A binder for this site on a BrnT family toxin faces a mixed chemical problem: an exposed strand offers backbone hydrogen bonds, aromatic and aliphatic side chains lie beside it, and charged residues line the margins.

Target sequence: MNERQFLFEWDEAKASANLRKHDVSFELARTIFYDPGLLTVADLEHSQTEERWFSIGYAANGTMLSVVYLWSAAGPLTTKVRLISARKATPAEIRQYQENV

Starting minibinder, 77 residues: QLTIPERIAKRIIKKAEEFIAFELPGDQVLMSIRESDFRGEEDLDEVIRLLRRRYRVRRRPASKVDPGHIWLTVRVR

Computed backbone of the complex, before any changes:
Amino acid sequence: MNERQFLFEWDEAKASANLRKHDVSFELARTIFYDPGLLTVADLEHSQTEERWFSIGYAANGTMLSVVYLWSAAGPLTTKVRLISARKATPAEIRQYQENV
Amino acid sequence: QLTIPERIAKRIIKKAEEFIAFELPGDQVLMSIRESDFRGEEDLDEVIRLLRRRYRVRRRPASKVDPGHIWLTVRVR
């Protein structure tokens, strides 16, 4: 009961559009949140209307992804993560991840 | 009223506190500040000074890929 649990959710139509556009499923994208080296980037410019977060990490298949999401508390030890978009990390994002170590 | 550096630092501290509450993996969060949001290095130095009251903060090297932004690493764990 001491570890935070994640509940992932998304709009299925947006997940399908993301898969067609970026060739990345949201089922794969959610796996980056178990990468112990996950790099999280705060977006200070867009926090006025909707708090979005951006993280870079390895997915379960070994691909490095960039994922945009929202989060909210869903209980004392439960965080809800709503996926917005996901794609392969760019070279610059890969460098940022590698330099974070 | 808050000064420019105080407003920027307050927003960064709020994001760092949210990251801590979120409990994602990792002990650092990367913060991006637009150069147009402050007047110059004196403002940035003050932002870093205010943040260092709470966190270990490191300024990252400039990146050609994201010009016009200053990147800070904020260690929260």

All structures and mutation effects here are inferred from computational prediction, and none is measured.

In the starting model, the binder's first helix lies across target Trp53 and Trp71, the following loop meets target Phe6 and Phe33, and the first strand pairs with target Thr40 and Ala42. Each variant makes one binder mutation in the running best, initially this design.

How would you characterise the impact of Glu23Gly on the bound state?

Prediction: The modelled bound state is stabilised. Binder loop residue Glu23 forms a salt bridge with target Arg4, whereas glycine only grazes Arg4 and Phe6. Binder Phe22, however, gains a backbone hydrogen bond to target Thr79. Glycine's flexibility may permit a backbone arrangement worth more than the ion pair. Gly23 is carried forward.

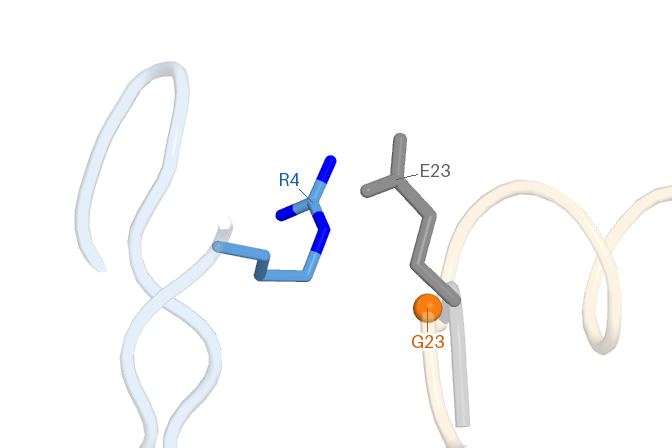
Glu23Gly beside target Arg4, with the old side chain gray, the new residue orange and the target blue. These views use one predicted model apiece and draw its polar contacts as dashes; a bond that most other predictions lack is treated as absent in the text.

Any binding benefit from Phe22Leu?

Prediction: No benefit and no harm are expected. In the binder's first helix, Phe22 contacts target Tyr69, Trp71, Thr79 and Val81. Leucine rests against target Trp53 and Trp71 and keeps the backbone bond to Thr79, apparently an even exchange of nonpolar contacts. Phe22 stays.

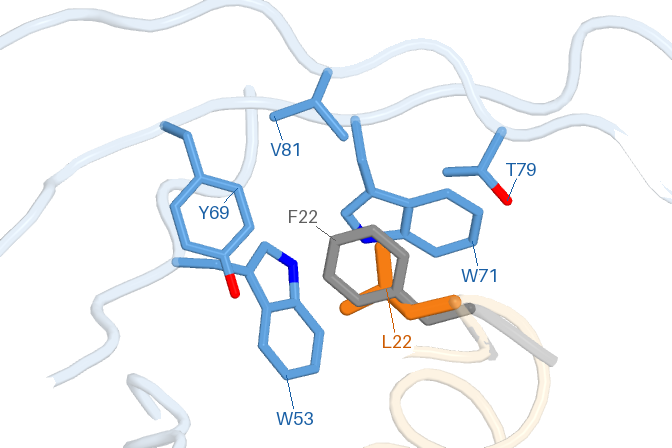
Phe22Leu with target Trp53, Tyr69, Trp71, Thr79 and Val81.

Does Phe19His push the binder's affinity up or down?

Prediction: Down, as modelled. Binder Phe19, in the same helix, covers target Thr40 and Trp53, while histidine keeps only Thr40. The smaller, more polar ring probably suits this surface less well, and new contacts along the binder's first strand do not compensate. Phe19 stays.

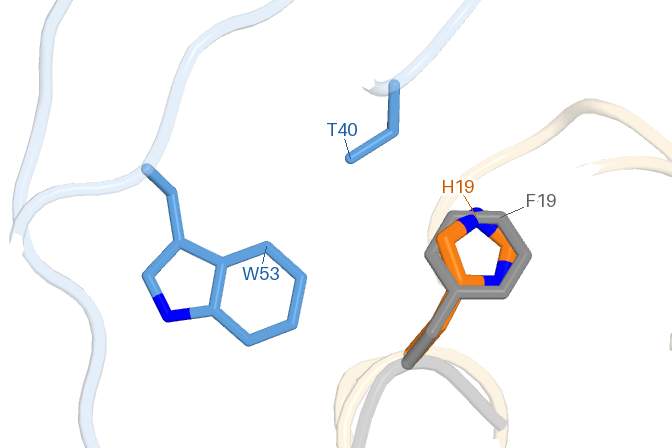
Phe19His with target Thr40 and Trp53.

Should I expect Met31Gln to boost binding?

Prediction: No, expect a decline. Met31, on the binder's first strand, sits against target Ala42, while glutamine only brushes Ala42 and Leu44. An amide is plausibly a poorer partner for these nonpolar side chains. Met31 is retained.

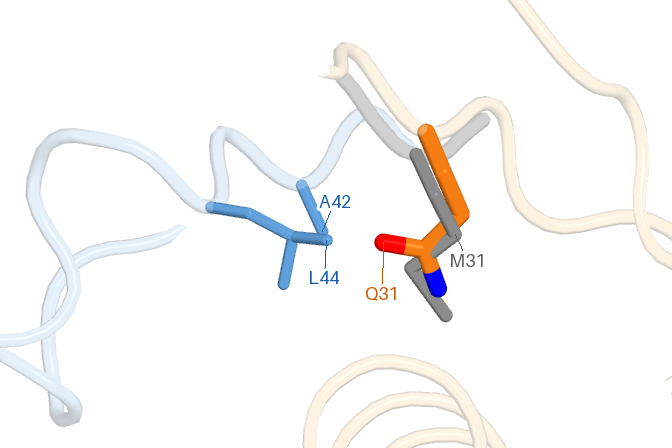
Met31Gln with target Ala42 and Leu44.

Before I put Leu24Lys on the order sheet, does it hurt binding?

Prediction: Yes, predicted binding suffers greatly. Binder loop residue Leu24 nestles among target Phe6, Phe33, Leu38 and Tyr69. Lysine leaves this cluster for target Trp53 and Trp71, and binder Glu18 and Phe22 lose some contacts. The cost of burying a charge likely displaces the loop. Leu24 stays.

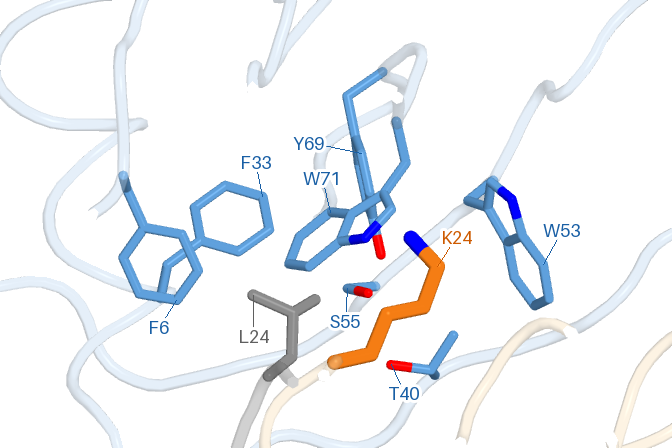
Leu24Lys with target Phe6, Phe33, Trp53, Tyr69 and Trp71.

Is Arg60Lys an upgrade over the running best for binding?

Prediction: No, it is computed to be a sideways move. Arg60, in a binder loop, forms a salt bridge with target Glu99 and a hydrogen bond to the backbone of target Gln96. Lysine keeps only the bridge, suggesting that the hydrogen bond adds little. Arg60 stays.

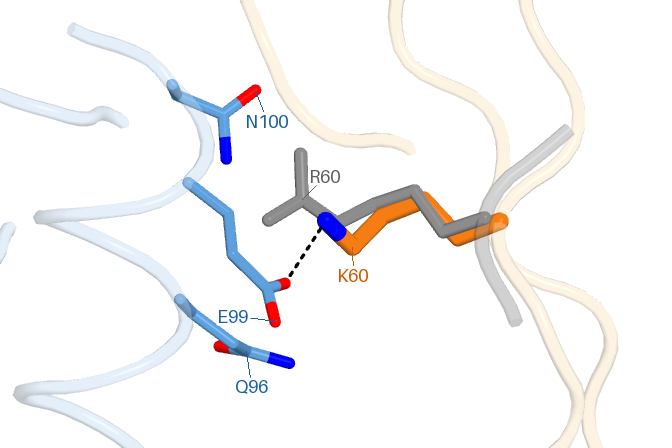
Arg60Lys with target Gln96, Glu99 and Asn100.

How would you characterise the impact of Leu24Arg on the bound state?

Prediction: The modelled bound state is strongly destabilised. Arginine touches target Thr40 and hydrogen-bonds to Tyr69, but gives up leucine's contacts with target Phe6, Phe33 and Leu38. Binder Lys15, Glu18 and Pro25 also lose contacts. As with lysine, a long, charged side chain seems ill suited to this hydrophobic pocket, and the mutation is dropped.

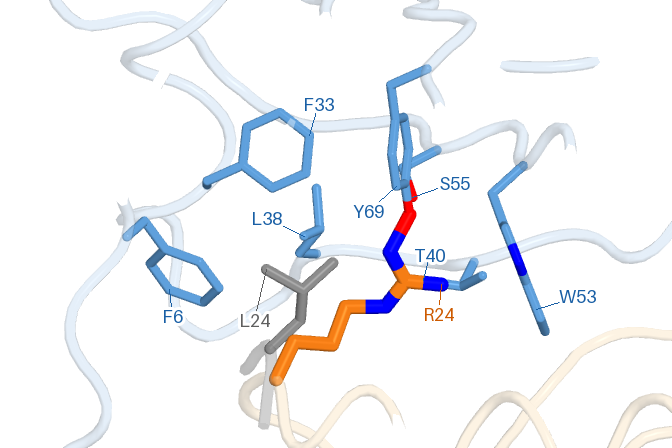
Leu24Arg with target Phe6, Phe33, Leu38, Thr40 and Tyr69.

Any binding benefit from Ala21Gly?

Prediction: None, it is a predicted liability. Binder Ala21, in the first helix, makes a backbone hydrogen bond to target Arg4, which glycine scarcely reaches. Binder Glu18 also loses target Trp71, and binder Phe22 loses its packing against target Tyr69 and Thr79. Glycine may loosen the helix that positions these residues. Ala21 stays.

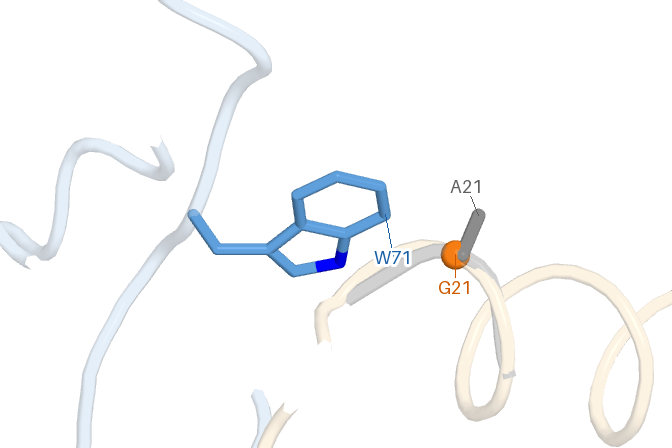
Ala21Gly with target Trp71.

In your opinion, does Phe22Tyr push affinity up or down?

Prediction: Sharply down, in the model. Tyrosine keeps target Trp71 and Thr79 but trades Tyr69 and Val81 for Ser72 and Ala73, adding a backbone bond to target Arg4. Binder Leu24 meanwhile loses target Leu38 and meets Trp71. Accommodating the hydroxyl probably shifts the ring and the adjoining loop. Phe22 is retained.

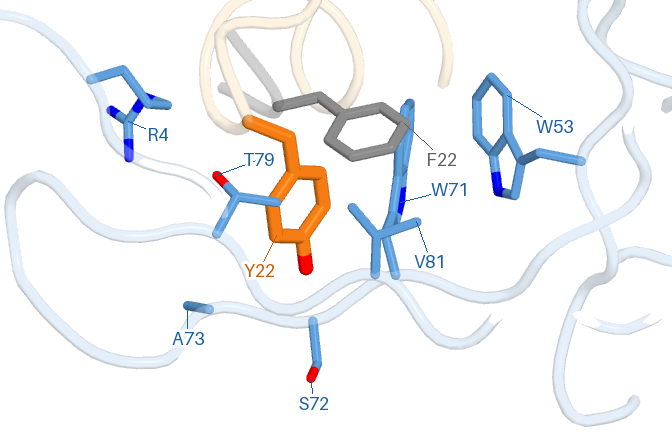
Phe22Tyr with target Arg4, Trp71, Ser72, Ala73, Thr79 and Val81.

Should I expect Phe19Lys to boost binding?

Prediction: No, expect a steep decline. Lysine reaches target Thr40 and Trp53 just as phenylalanine does, so the contacts alone do not explain the result. Together with the histidine variant, it suggests that this helix position prefers a large nonpolar group to a polar or charged one. Phe19 stays.

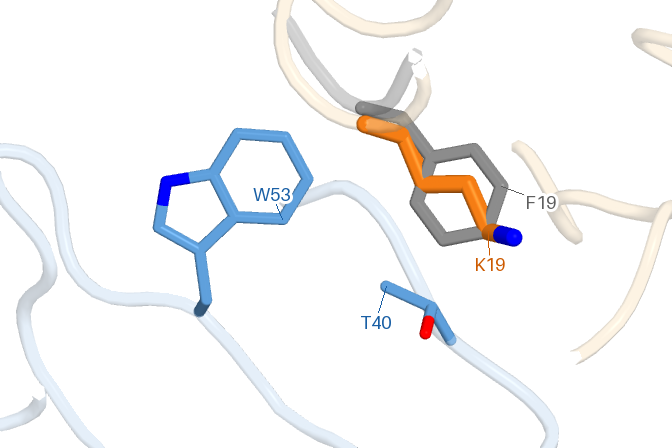
Phe19Lys with target Thr40 and Trp53.

Before I order Leu24Val, does it hurt binding?

Prediction: No, it is modelled as essentially neutral. Valine loses target Tyr69 but holds Phe6, Phe33 and Leu38, the residues both charged replacements abandon. Hydrophobic character seems to matter more than exact size at this loop position. The running best keeps Leu24.

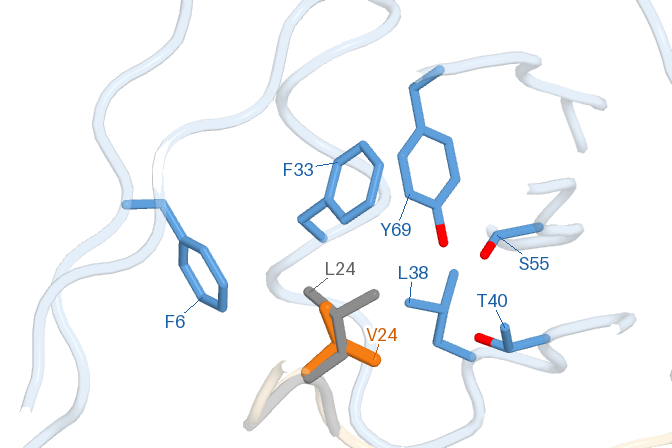
Leu24Val with target Phe6, Phe33, Leu38 and Tyr69.

Is Arg34Lys an upgrade over the running best for binding?

Prediction: No, a sideways move is expected. Arg34, on the binder's first strand, forms a salt bridge with target Glu45, whereas lysine simply leans against it. That ion pair appears to contribute little, perhaps because water competes for both charges. Arg34 stays.

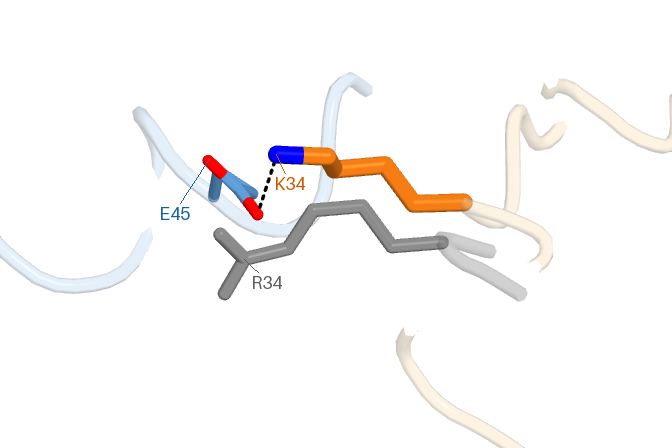
Arg34Lys with target Glu45.

How would you characterise the impact of Phe22Met on the bound state?

Prediction: The modelled bound state is stabilised. Methionine gives up the ring's packing against target Tyr69, Thr79 and Val81, lying along Trp53 and Trp71 with the backbone bond to Thr79 intact. Leucine has these same partners without benefit, but here binder Ala21 also reaches target Trp71. A flexible, unbranched chain may let the helix settle closer. Met22 joins Gly23 in the running best.

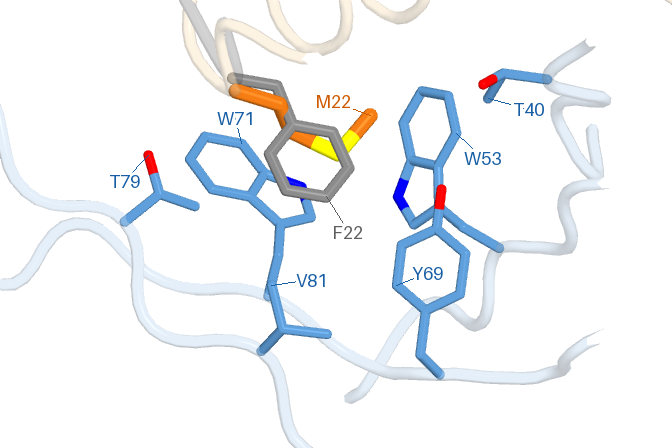
Phe22Met with target Trp53, Tyr69, Trp71, Thr79 and Val81.

Any binding benefit from Met22Val?

Prediction: None, it is a computed liability. Valine touches target Trp71 and Thr79 and keeps the backbone bond, but misses Trp53, and binder Ala21 loses target Trp71. A short, beta-branched side chain probably lacks reach and suits the helix less well. Met22 stays.

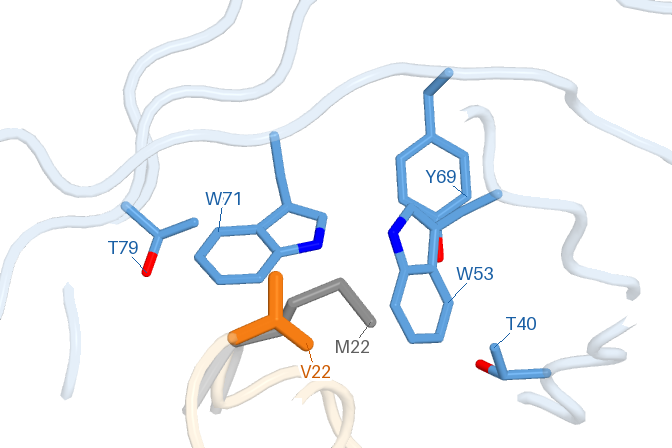
Met22Val with target Trp53, Trp71 and Thr79.

Would you say Arg11Lys pushes affinity up or down?

Prediction: Neither direction, as modelled. Arg11, in the binder's first helix, lies against target Leu44 and hydrogen-bonds to its backbone. Lysine makes only glancing contact there, so these interactions appear dispensable. Arg11 is retained.

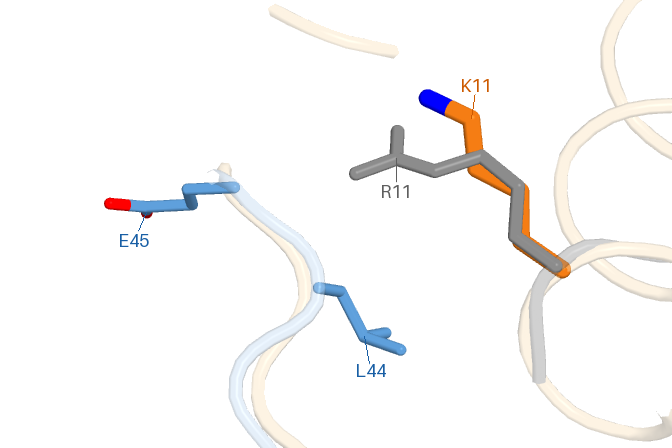
Arg11Lys with target Leu44 and Glu45.

Should I expect Ser32Arg to boost binding?

Prediction: Yes, a boost is expected. Ser32, on the binder's first strand, hardly engages target Ala42 and Leu44. Arginine makes backbone-to-backbone hydrogen bonds with both, lies along target Asp43, and forms salt bridges with Asp43 and Glu45. Elsewhere, binder Arg75 gains a hydrogen bond to the backbone of target Val101, while binder Met31 loses target Ala42. Longer strand pairing and complementary charge plausibly both contribute. Arg32 is carried forward.

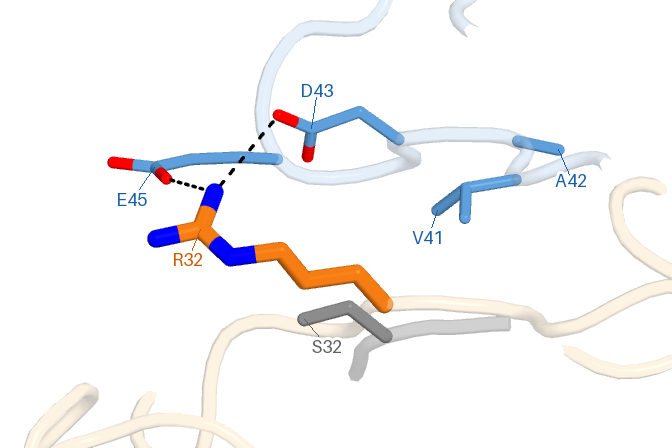
Ser32Arg with target Val41, Ala42, Asp43 and Glu45.

The best design overall combines Glu23Gly, Phe22Met and Ser32Arg. It is predicted to bind far better than the start, with a confidently modelled interface.

Final sequence: QLTIPERIAKRIIKKAEEFIAMGLPGDQVLMRIRESDFRGEEDLDEVIRLLRRRYRVRRRPASKVDPGHIWLTVRVR

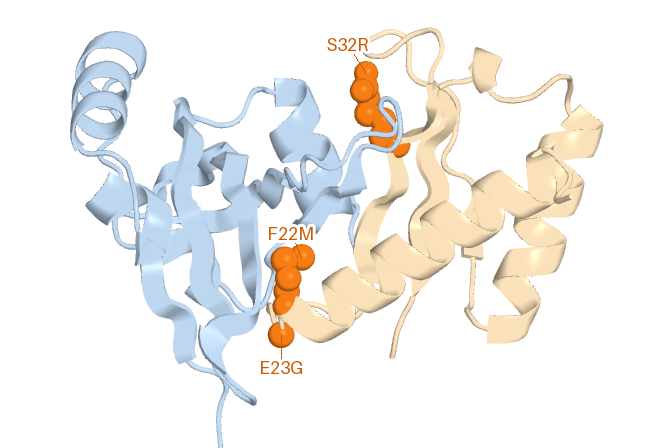
The final complex, with the target pale blue, the binder pale orange and the changes Glu23Gly, Phe22Met and Ser32Arg as orange spheres.

Against this target, the predictions favor nonpolar side chains over the aromatic surface. On the binder, that means phenylalanine at 19 against target Thr40 and Trp53, methionine at 22 against target Trp53 and Trp71, and leucine or valine at 24 among target Phe6, Phe33 and Leu38. Alanine is favored at helix position 21 and glycine at loop position 23.

They also favor backbone pairing from binder Leu30 and Arg32 to target Thr40, Ala42 and Leu44, with nonpolar Met31 between the two binder residues and the arginine's charge facing target Asp43 and Glu45. Binder positions 11, 34 and 60 accept either arginine or lysine. The changes to avoid most, by these predictions, are positive charge at 19 or 24 and tyrosine at 22, followed by histidine at 19, glycine at 21, valine at 22 and glutamine at 31.